# A nanobody interface on a DUF2141 domain-containing protein

The target was a protein containing DUF2141, a domain of unknown function, and the sequence used may represent only one domain of it. The binding site lay across several β-strands and the adjoining loops. The binder was a 118-residue nanobody, numbered sequentially along its chain rather than by an antibody convention. All structures and binding effects described here, however plausible, were computed and not measured.

Target sequence: MADIVSVKKLSDSTREAVFAFQYQYVDTGDESAVLKIDVSTLAPNANGEACTAVRIIEGWWVIKSMTVRILADADVDIILMNIGDDDIGYHDFSKFGGLPSTKSYGTNPTGDVKFTTAGAGAVGDSYQLVLRVIKEY

Starting nanobody: QVQLVESGGGLVQAGGSLRLSCAASGSISRFDDYGWYRQAPGKERELVAAIFRSARNAYYADSVKGRFTISRDNAKNTVYLQMNSLKPEDTAVYYCAAAREYEEDPYWGQGTQVTVSS

Structure prediction before any mutation:
């Protein structure tokens, strides 16, 4: 059996997208730099230009007995957020324009978002996150 | 009642440096996020830099990235903006802003003038 993993694109407009992420430990354990948002799969803008990066502007999460590190993909991945053990949380970053773009830092950034976790190893270890992002073209 | 007070502005020659400070008055224990904005005459206020409670890296506008550094001291309820390699186009009134996630509006300072002469 494998761990239960889900990535759902809840909405994808010209300006914004919303994603829901789920993980439940079964027998495998922690994720290591696993692709979660592939910006190439997002809808283009009205001019047909592809989305090249995102900025996280709002997040909701419930995390049980593990930690989640949200990364921007680059030659060496860039940590956007660390979310701690046994956390039920919410943060609105939009008052100051959102987190830095997934292309703001690092060498050869792709614009994509990845997760790395720690501490997943027992039944009940899980995360659920919802992220709202601004699309960049 | 919370008040934000900026300091450290002034006149500086191009290529110089300034360090802005913004301190919260009162007994507030912490803000989640801070931003520095600037407004030049005849222009709209623009976000220059932001620092977030849960984020590893700060946001910077392209025009200041590599020259400006935002930092915070939570024990003093203070945010800083280190401005290096200043240019005449950095001339503006600089405002700090601070927010808590459960409050609808940020708090704003009254601003401090930065003037960069050529």
């Amino acid at each position: 059996m494998a761990d239960i993993v889900s990535v759902k694109k809840l909405s994808d407009s010209t300006r914004e997208a919303v994603f829901a992420f789920q993980y439940q430990y079964v027998d495998t354990g922690d994720e290591s730099a696993v692709l979660k948002i592939d910006v190439s799969t997002l809808a283009p803008n009205a001019n047909g230009e592809a989305c090249t990066a995102v900025r996280i502007i709002e997040g909701w999460w419930v995390i049980k007995s593990m930690t989640v590190r949200i990364l921007a993909d680059a030659d060496v991945d860039i940590i956007l957020m660390n979310i701690g053990d046994d956390d039920i949380g919410y943060h609105d970053f939009s008052k100051f324009g959102g987190l830095p773009s997934t292309k703001s830092y690092g060498t050869n950034p792709t614009g994509d978002v990845k997760f790395t976790t720690a501490g997943a190893g027992a039944v009940g270890d899980s995360y659920q996150l919802v992220l709202r992002v601004i699309k960049e073209y | 009642q919370v008040q934000l007070v900026e300091s450290g502005g002034g006149l500086v020659q191009a290529g110089g440096s300034l360090r802005l400070s913004c301190a919260a008055s009162g007994s507030i224990s912490r803000f989640d996020d801070y931003g520095w904005y600037r407004q030049a005459p005849g222009k709209e206020r623009e976000l220059v830099a932001a620092i977030f409670r849960s984020a590893r890296n700060a946001y910077y506008a392209d025009s200041v990235k590599g020259r400006f550094t935002i930092s915070r001291d939570n024990a003093k309820n203070t945010v800083y903006l280190q401005m290096n390699s200043l240019k005449p186009e950095d001339t503006a009134v600089y405002y700090c802003a601070a927010a808590r996630e459960y409050e609808e509006d940020p708090y704003w300072g009254q601003g401090t003038q930065v003037t960069v002469s050529s």

In the starting model, the nanobody surrounded the target's F96 with D33 from CDR1, Y37 and L47 from the framework, F52 from CDR2, and A97, A99 and P106 from CDR3. CDR2 also reached the target's I79, L80, H91 and Y105. Each mutant was built on the best design so far, the incumbent, and compared with it.

## CDR2 and the margins of CDR3

The first mutation was D105E in CDR3, where the aspartate made no steady contact with the target. The predicted binding outlook was neutral, and the starting design remained the incumbent. Glutamate found no partner either, and the binder's K65 lost its packing against the target's Y105. Lengthening an acidic side chain outside the interface probably changed little that mattered.

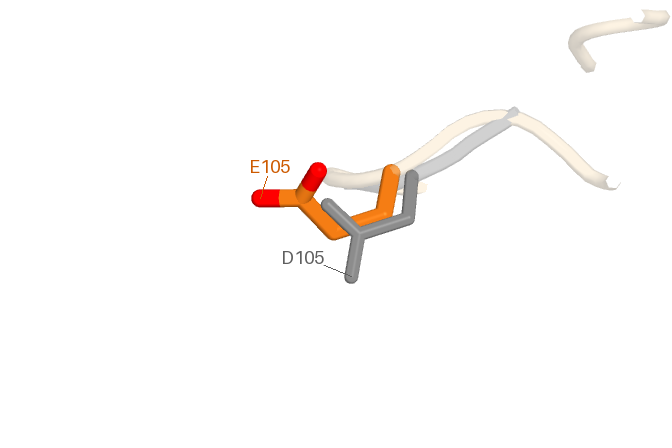
D105E, with no target residue close enough to draw; close-ups show the old side chain in gray, the new one in orange and target residues in blue. Here and below, any dashes link polar atoms that lie close in one sampled model; the discussion ignores those that don't recur across predictions.

R56S shortened a CDR2 residue that packed against the target's I79 and formed a backbone-to-backbone hydrogen bond with L80. It left predicted affinity essentially as it was and was not kept. Serine preserved both interactions and added a hydrogen bond to the target's N82, while the binder's K65 again left Y105. This position seemed to work largely through its backbone.

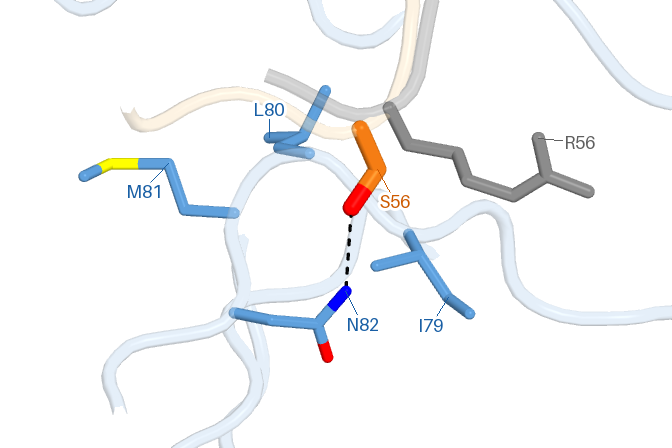
R56S beside the target's I79, L80, M81 and N82.

S54Q replaced a CDR2 serine that hydrogen-bonded to the target's H91. Binding was expected to be on par with the incumbent's, so serine stayed. Glutamine gave up the hydrogen bond but packed against the target's W61, H91 and F93, and the same K65 contact disappeared. There was evidently room for a longer side chain, whose packing may have offset the lost bond.

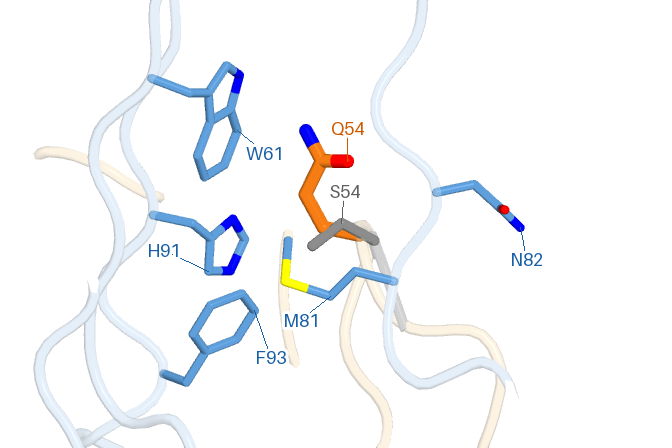
S54Q with the target's W61, H91 and F93.

The neighboring A55, which only grazed the target's L80 and L99, was mutated to phenylalanine. Introduced into the binder, A55F severely compromised predicted affinity and was discarded. The mutant could not be placed on the target with confidence, so its contacts were unknown. The ring may simply have been too large for the space beside those leucines.

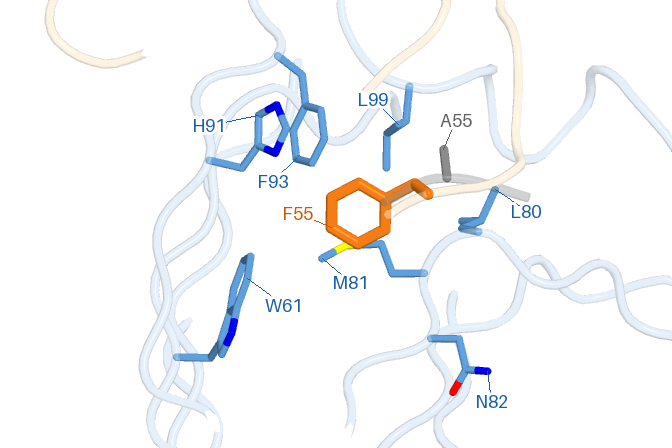
A55F near the target's L80, M81 and L99.

A99I enlarged one of the CDR3 alanines lying against the target's F96. The computed outlook was negative, and the incumbent stood. Isoleucine touched both K95 and F96 of the target, and the binder's K65 gained packing against S104. The added contacts did not explain the decline, although a branched side chain might have crowded the space that held F96.

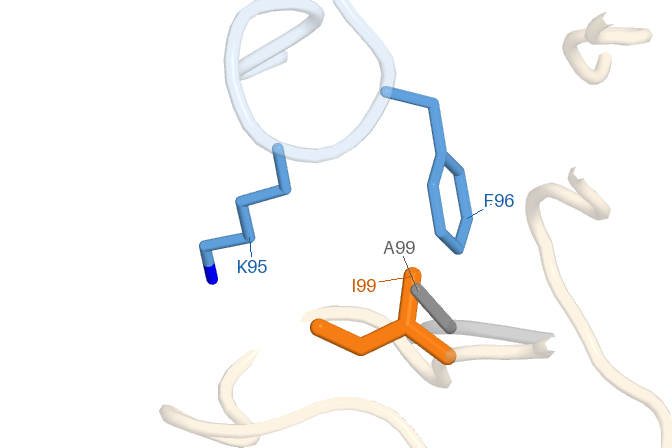
A99I beside the target's K95 and F96.

The next mutant combined D33I and N57W. In CDR1, D33 had hydrogen-bonded to the target's H91 and packed against F96, while N57 in CDR2 had rested on the target's Y105. The pair greatly weakened predicted affinity and was dropped. No reliable binding arrangement emerged. Either the loss of the aspartate's hydrogen bond or the bulk of tryptophan could have been responsible.

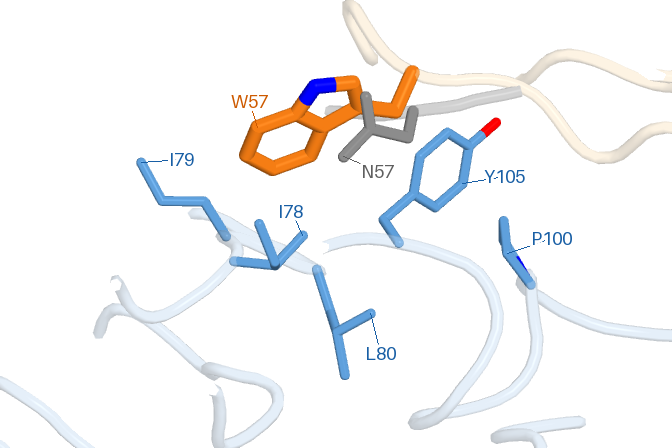
N57W, with the mutant laid onto the earlier design's pose, near the target's L80, P100 and Y105.

## CDR2 against the loop from F93 to Y105

N57I changed only the asparagine beside the target's Y105. This mutant was expected to bind more strongly than the starting design, and it became the incumbent. Isoleucine kept Y105 and reached the target's L80 and P100. Elsewhere, the binder's S54 gained packing against H91, R56 against M81, and E101 formed a hydrogen bond to the backbone of the target's D92. A compact, branched side chain probably fitted this largely nonpolar patch better than an amide.

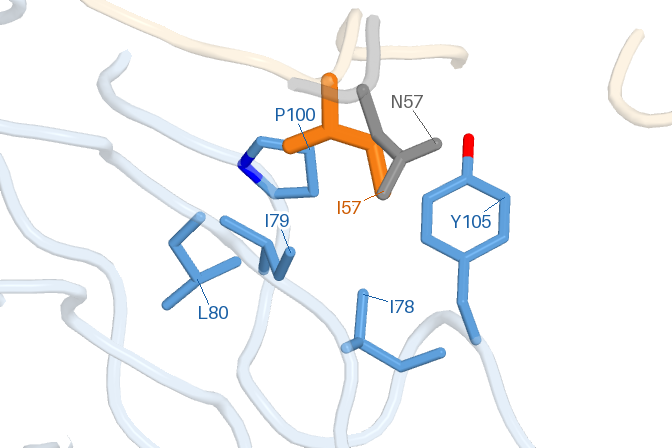
N57I among the target's L80, P100 and Y105.

F52W enlarged the CDR2 ring that lay against the target's F93, F96, G98 and L99. Modelled affinity improved, and the mutation was carried forward with N57I. Tryptophan retained those contacts, extended to P100 and hydrogen-bonded to the backbone of F93. The binder's Y60 also gained a backbone hydrogen bond to the target's Y105. The indole likely suited this loop because it offers both a broader surface and an NH donor, which phenylalanine lacks.

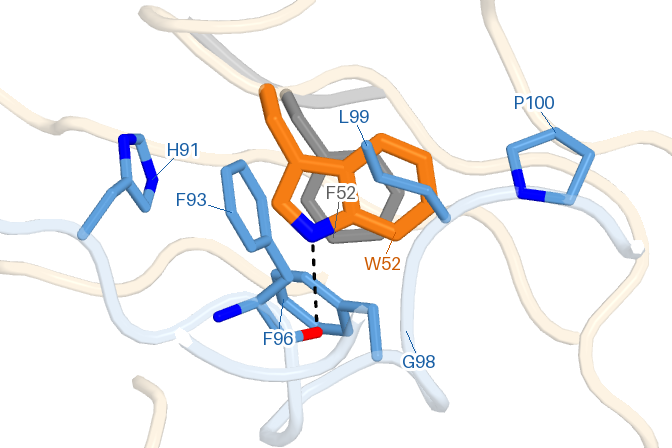
F52W with the target's F93, F96, G98, L99 and P100.

W52F was then paired with A55V, reverting that tryptophan and enlarging an alanine that now packed against the target's L99. The predicted outlook was unfavorable, and neither mutation was retained. Phenylalanine lost the F93 hydrogen bond and the P100 contact, while valine still touched only L99. The binder's S54 lost H91 and A50 lost F96, despite new contacts from Y37 and Y59. The reversion could plausibly account for the decline, leaving valine's own effect unresolved.

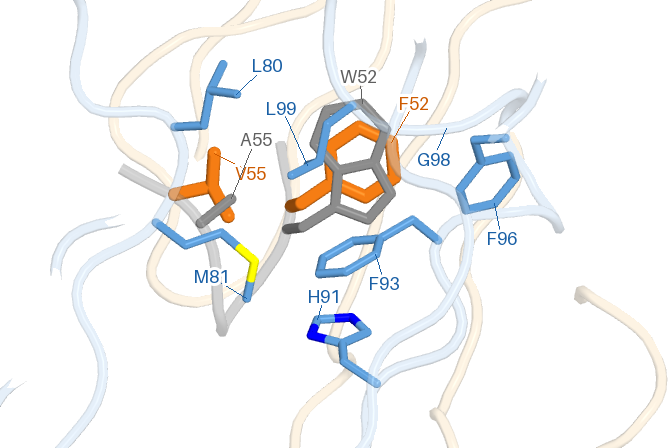
W52F and A55V near the target's L80, F93, F96 and L99.

## CDR3 and the surface around H91 and K95

E104A and P106L were made together in CDR3, where the glutamate had scarcely met the target's K95 and the proline had packed against F96. Predicted affinity stayed about the same, and the incumbent was kept. Alanine remained at the fringe of K95, whereas leucine packed against both K95 and F96. The binder's Y60 and K65 lost their hydrogen bonds to the target's Y105 and S104. Any gains and losses apparently balanced.

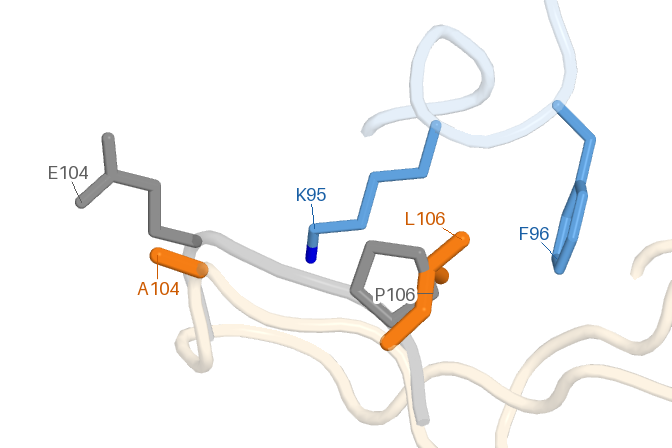
E104A and P106L beside the target's K95 and F96.

P106L was also tested alone, again replacing the proline against the target's F96. Binding was expected to match the incumbent's, and the mutation was not adopted. Leucine once more added a contact with K95, this time without losses elsewhere. Together, the two mutants suggested that neither this extra packing nor the charge of the binder's E104 contributed much.

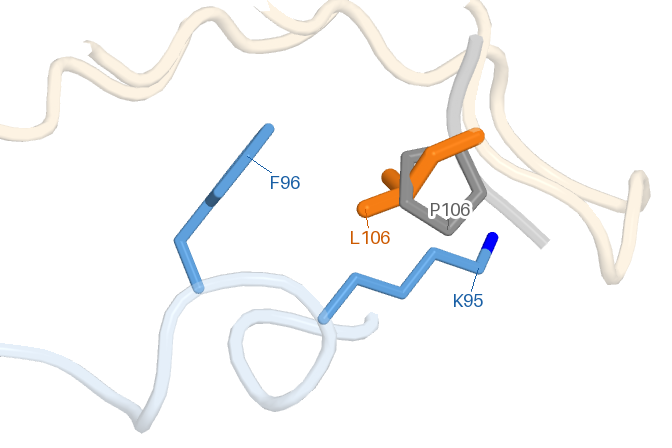
P106L beside the target's K95 and F96.

S54I in CDR2 was combined with E101L in CDR3. In the incumbent, the serine hydrogen-bonded to the target's H91 and packed against W61, H91 and F93, and the glutamate lay against Y90 and H91. The pair improved computed affinity and became the new incumbent.

Isoleucine gave up the hydrogen bond but kept the packing and added the target's M81. Leucine extended to the target's D92 and made a backbone hydrogen bond to K95. Meanwhile, the binder's A55 lost its packing against L99, and P106 against F96. Nonpolar side chains may have covered this aromatic surface better, and removing a negative charge near D92 may have helped, but neither mutation could be credited separately.

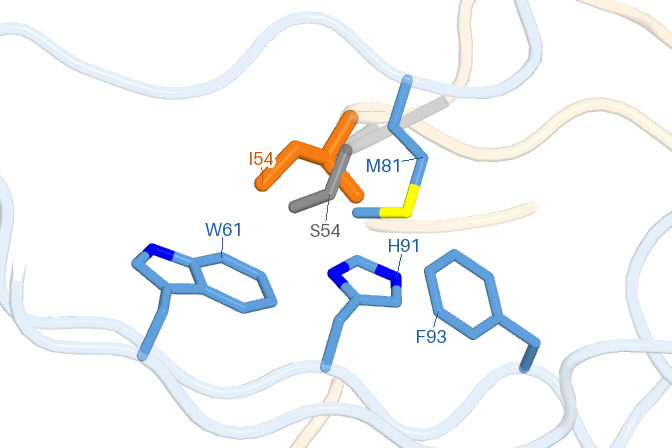
S54I among the target's W61, M81, H91 and F93.

## CDR1 and the flanks of CDR2

Y34H and G35L altered adjacent CDR1 residues, each only marginally in contact with the target's F96. The predicted outlook was strongly negative, and both were set aside. The mutant had no dependable position on the target. Leucine may have intruded on F96, or histidine may have disturbed the support of CDR1; this pair could not distinguish the two.

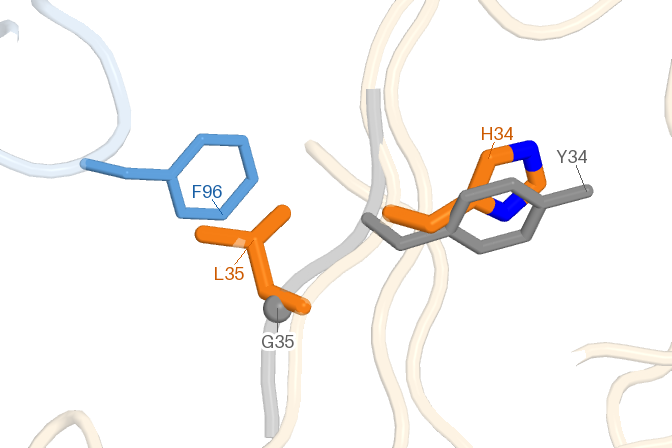
Y34H and G35L beside the target's F96.

R53L and Y59T changed CDR2 residues that packed against the target's H91 and P100, respectively. Together they weakened predicted affinity, so the incumbent remained. Leucine made no steady contact, while threonine kept P100 and hydrogen-bonded to the backbone of the target's G98. The binder's Y37, A55 and P106 regained contacts, but W52 lost both its F93 hydrogen bond and its P100 packing. A shift in the tryptophan's seating may have contributed, though it could not be traced to either mutation.

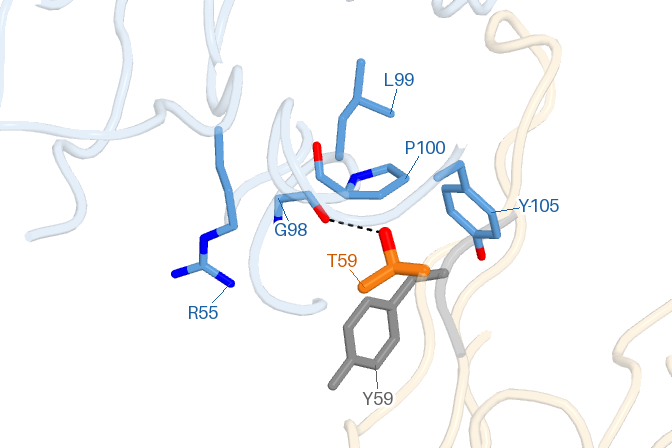
Y59T with the target's R55, G98 and P100.

G35Y placed an aromatic ring on the CDR1 glycine that just brushed the target's F96. Binding was expected to be far weaker than the incumbent's, and the mutant was rejected. Tyrosine packed against F96, but the binder's D33 and A50 lost their contact with it, and W52 lost its hydrogen bond to F93. Renewed packing by A55 and P106 did not compensate. The ring probably occupied space that F96 needed.

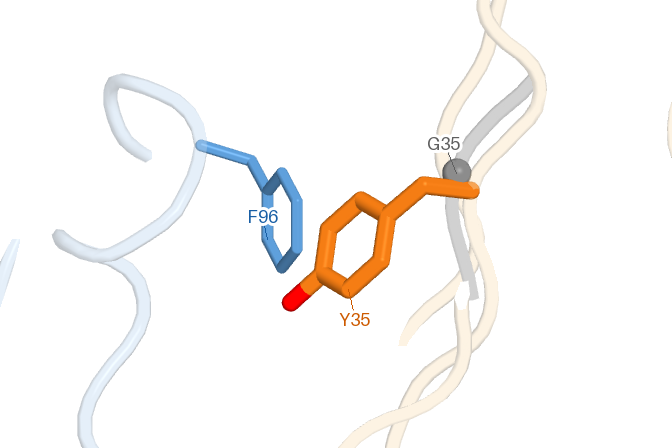
G35Y beside the target's F96.

G35T put a much smaller side chain at the same glycine next to the target's F96. Predicted affinity was severely compromised, and glycine was retained. Threonine touched F96, but the binder's Y37 no longer did, and W52 again lost its hydrogen bond. Every mutant at this position had fared poorly, suggesting that the absence of a side chain let F96 settle among its other partners.

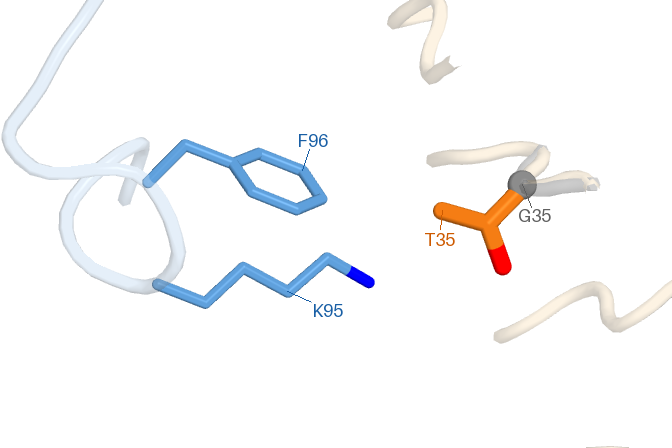
G35T, with the old binder laid onto the new pose, beside the target's K95 and F96.

I57T exchanged the CDR2 isoleucine against the target's L80, P100 and Y105 for a polar residue with similar branching. The modelled outlook was neutral, and isoleucine stayed. Threonine kept P100 and Y105, lost L80 and hydrogen-bonded to the backbone of I79. The binder's Y59 gained the target's R55, while I54 lost M81. The new bond may have offset the lost packing, implying that shape mattered here more than strict hydrophobicity.

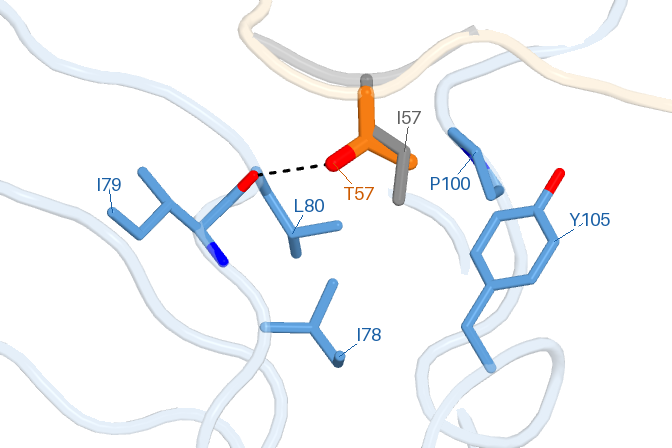
I57T with the target's I79, L80, P100 and Y105.

## The interface as a whole

The best design carried F52W, S54I, N57I and E101L. It was predicted to bind far better than the starting nanobody, and its interface was modelled with confidence.

Final nanobody: QVQLVESGGGLVQAGGSLRLSCAASGSISRFDDYGWYRQAPGKERELVAAIWRIARIAYYADSVKGRFTISRDNAKNTVYLQMNSLKPEDTAVYYCAAARLYEEDPYWGQGTQVTVSS

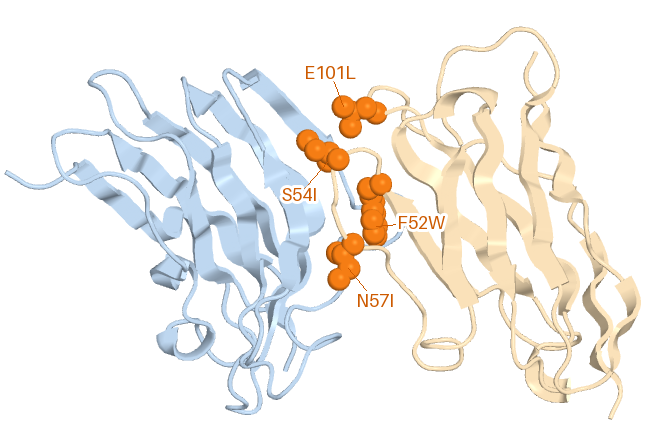
The final complex, with the target in pale blue, the binder in pale orange and the side chains that differ from the start as orange spheres.

The predictions favored a binder that enclosed the target's F96 while leaving it room. Binder residues D33, Y37, L47, A50, W52, A97 and A99 lined that space, with G35 adding no bulk. Tryptophan was preferred at position 52, where it covered the target loop and bonded to the F93 backbone, and a compact β-branched residue at 57, against the target's P100 and Y105. Isoleucine at 54 and leucine at 101 were favored as a pair, flanking the target's H91. Backbone hydrogen bonds from binder positions 56, 58, 60, 101 and 103 completed the interface, whereas the side-chain changes tried at 56 and 104 to 106 made little difference.

The predictions argued against replacing the binder's G35, enlarging A99 or placing a large ring at 55. They also advised caution at D33, Y34, R53 and Y59, although these were changed only in pairs. Above all, they disfavored adding bulk in the tight space around the target's F96, even when it created a new contact.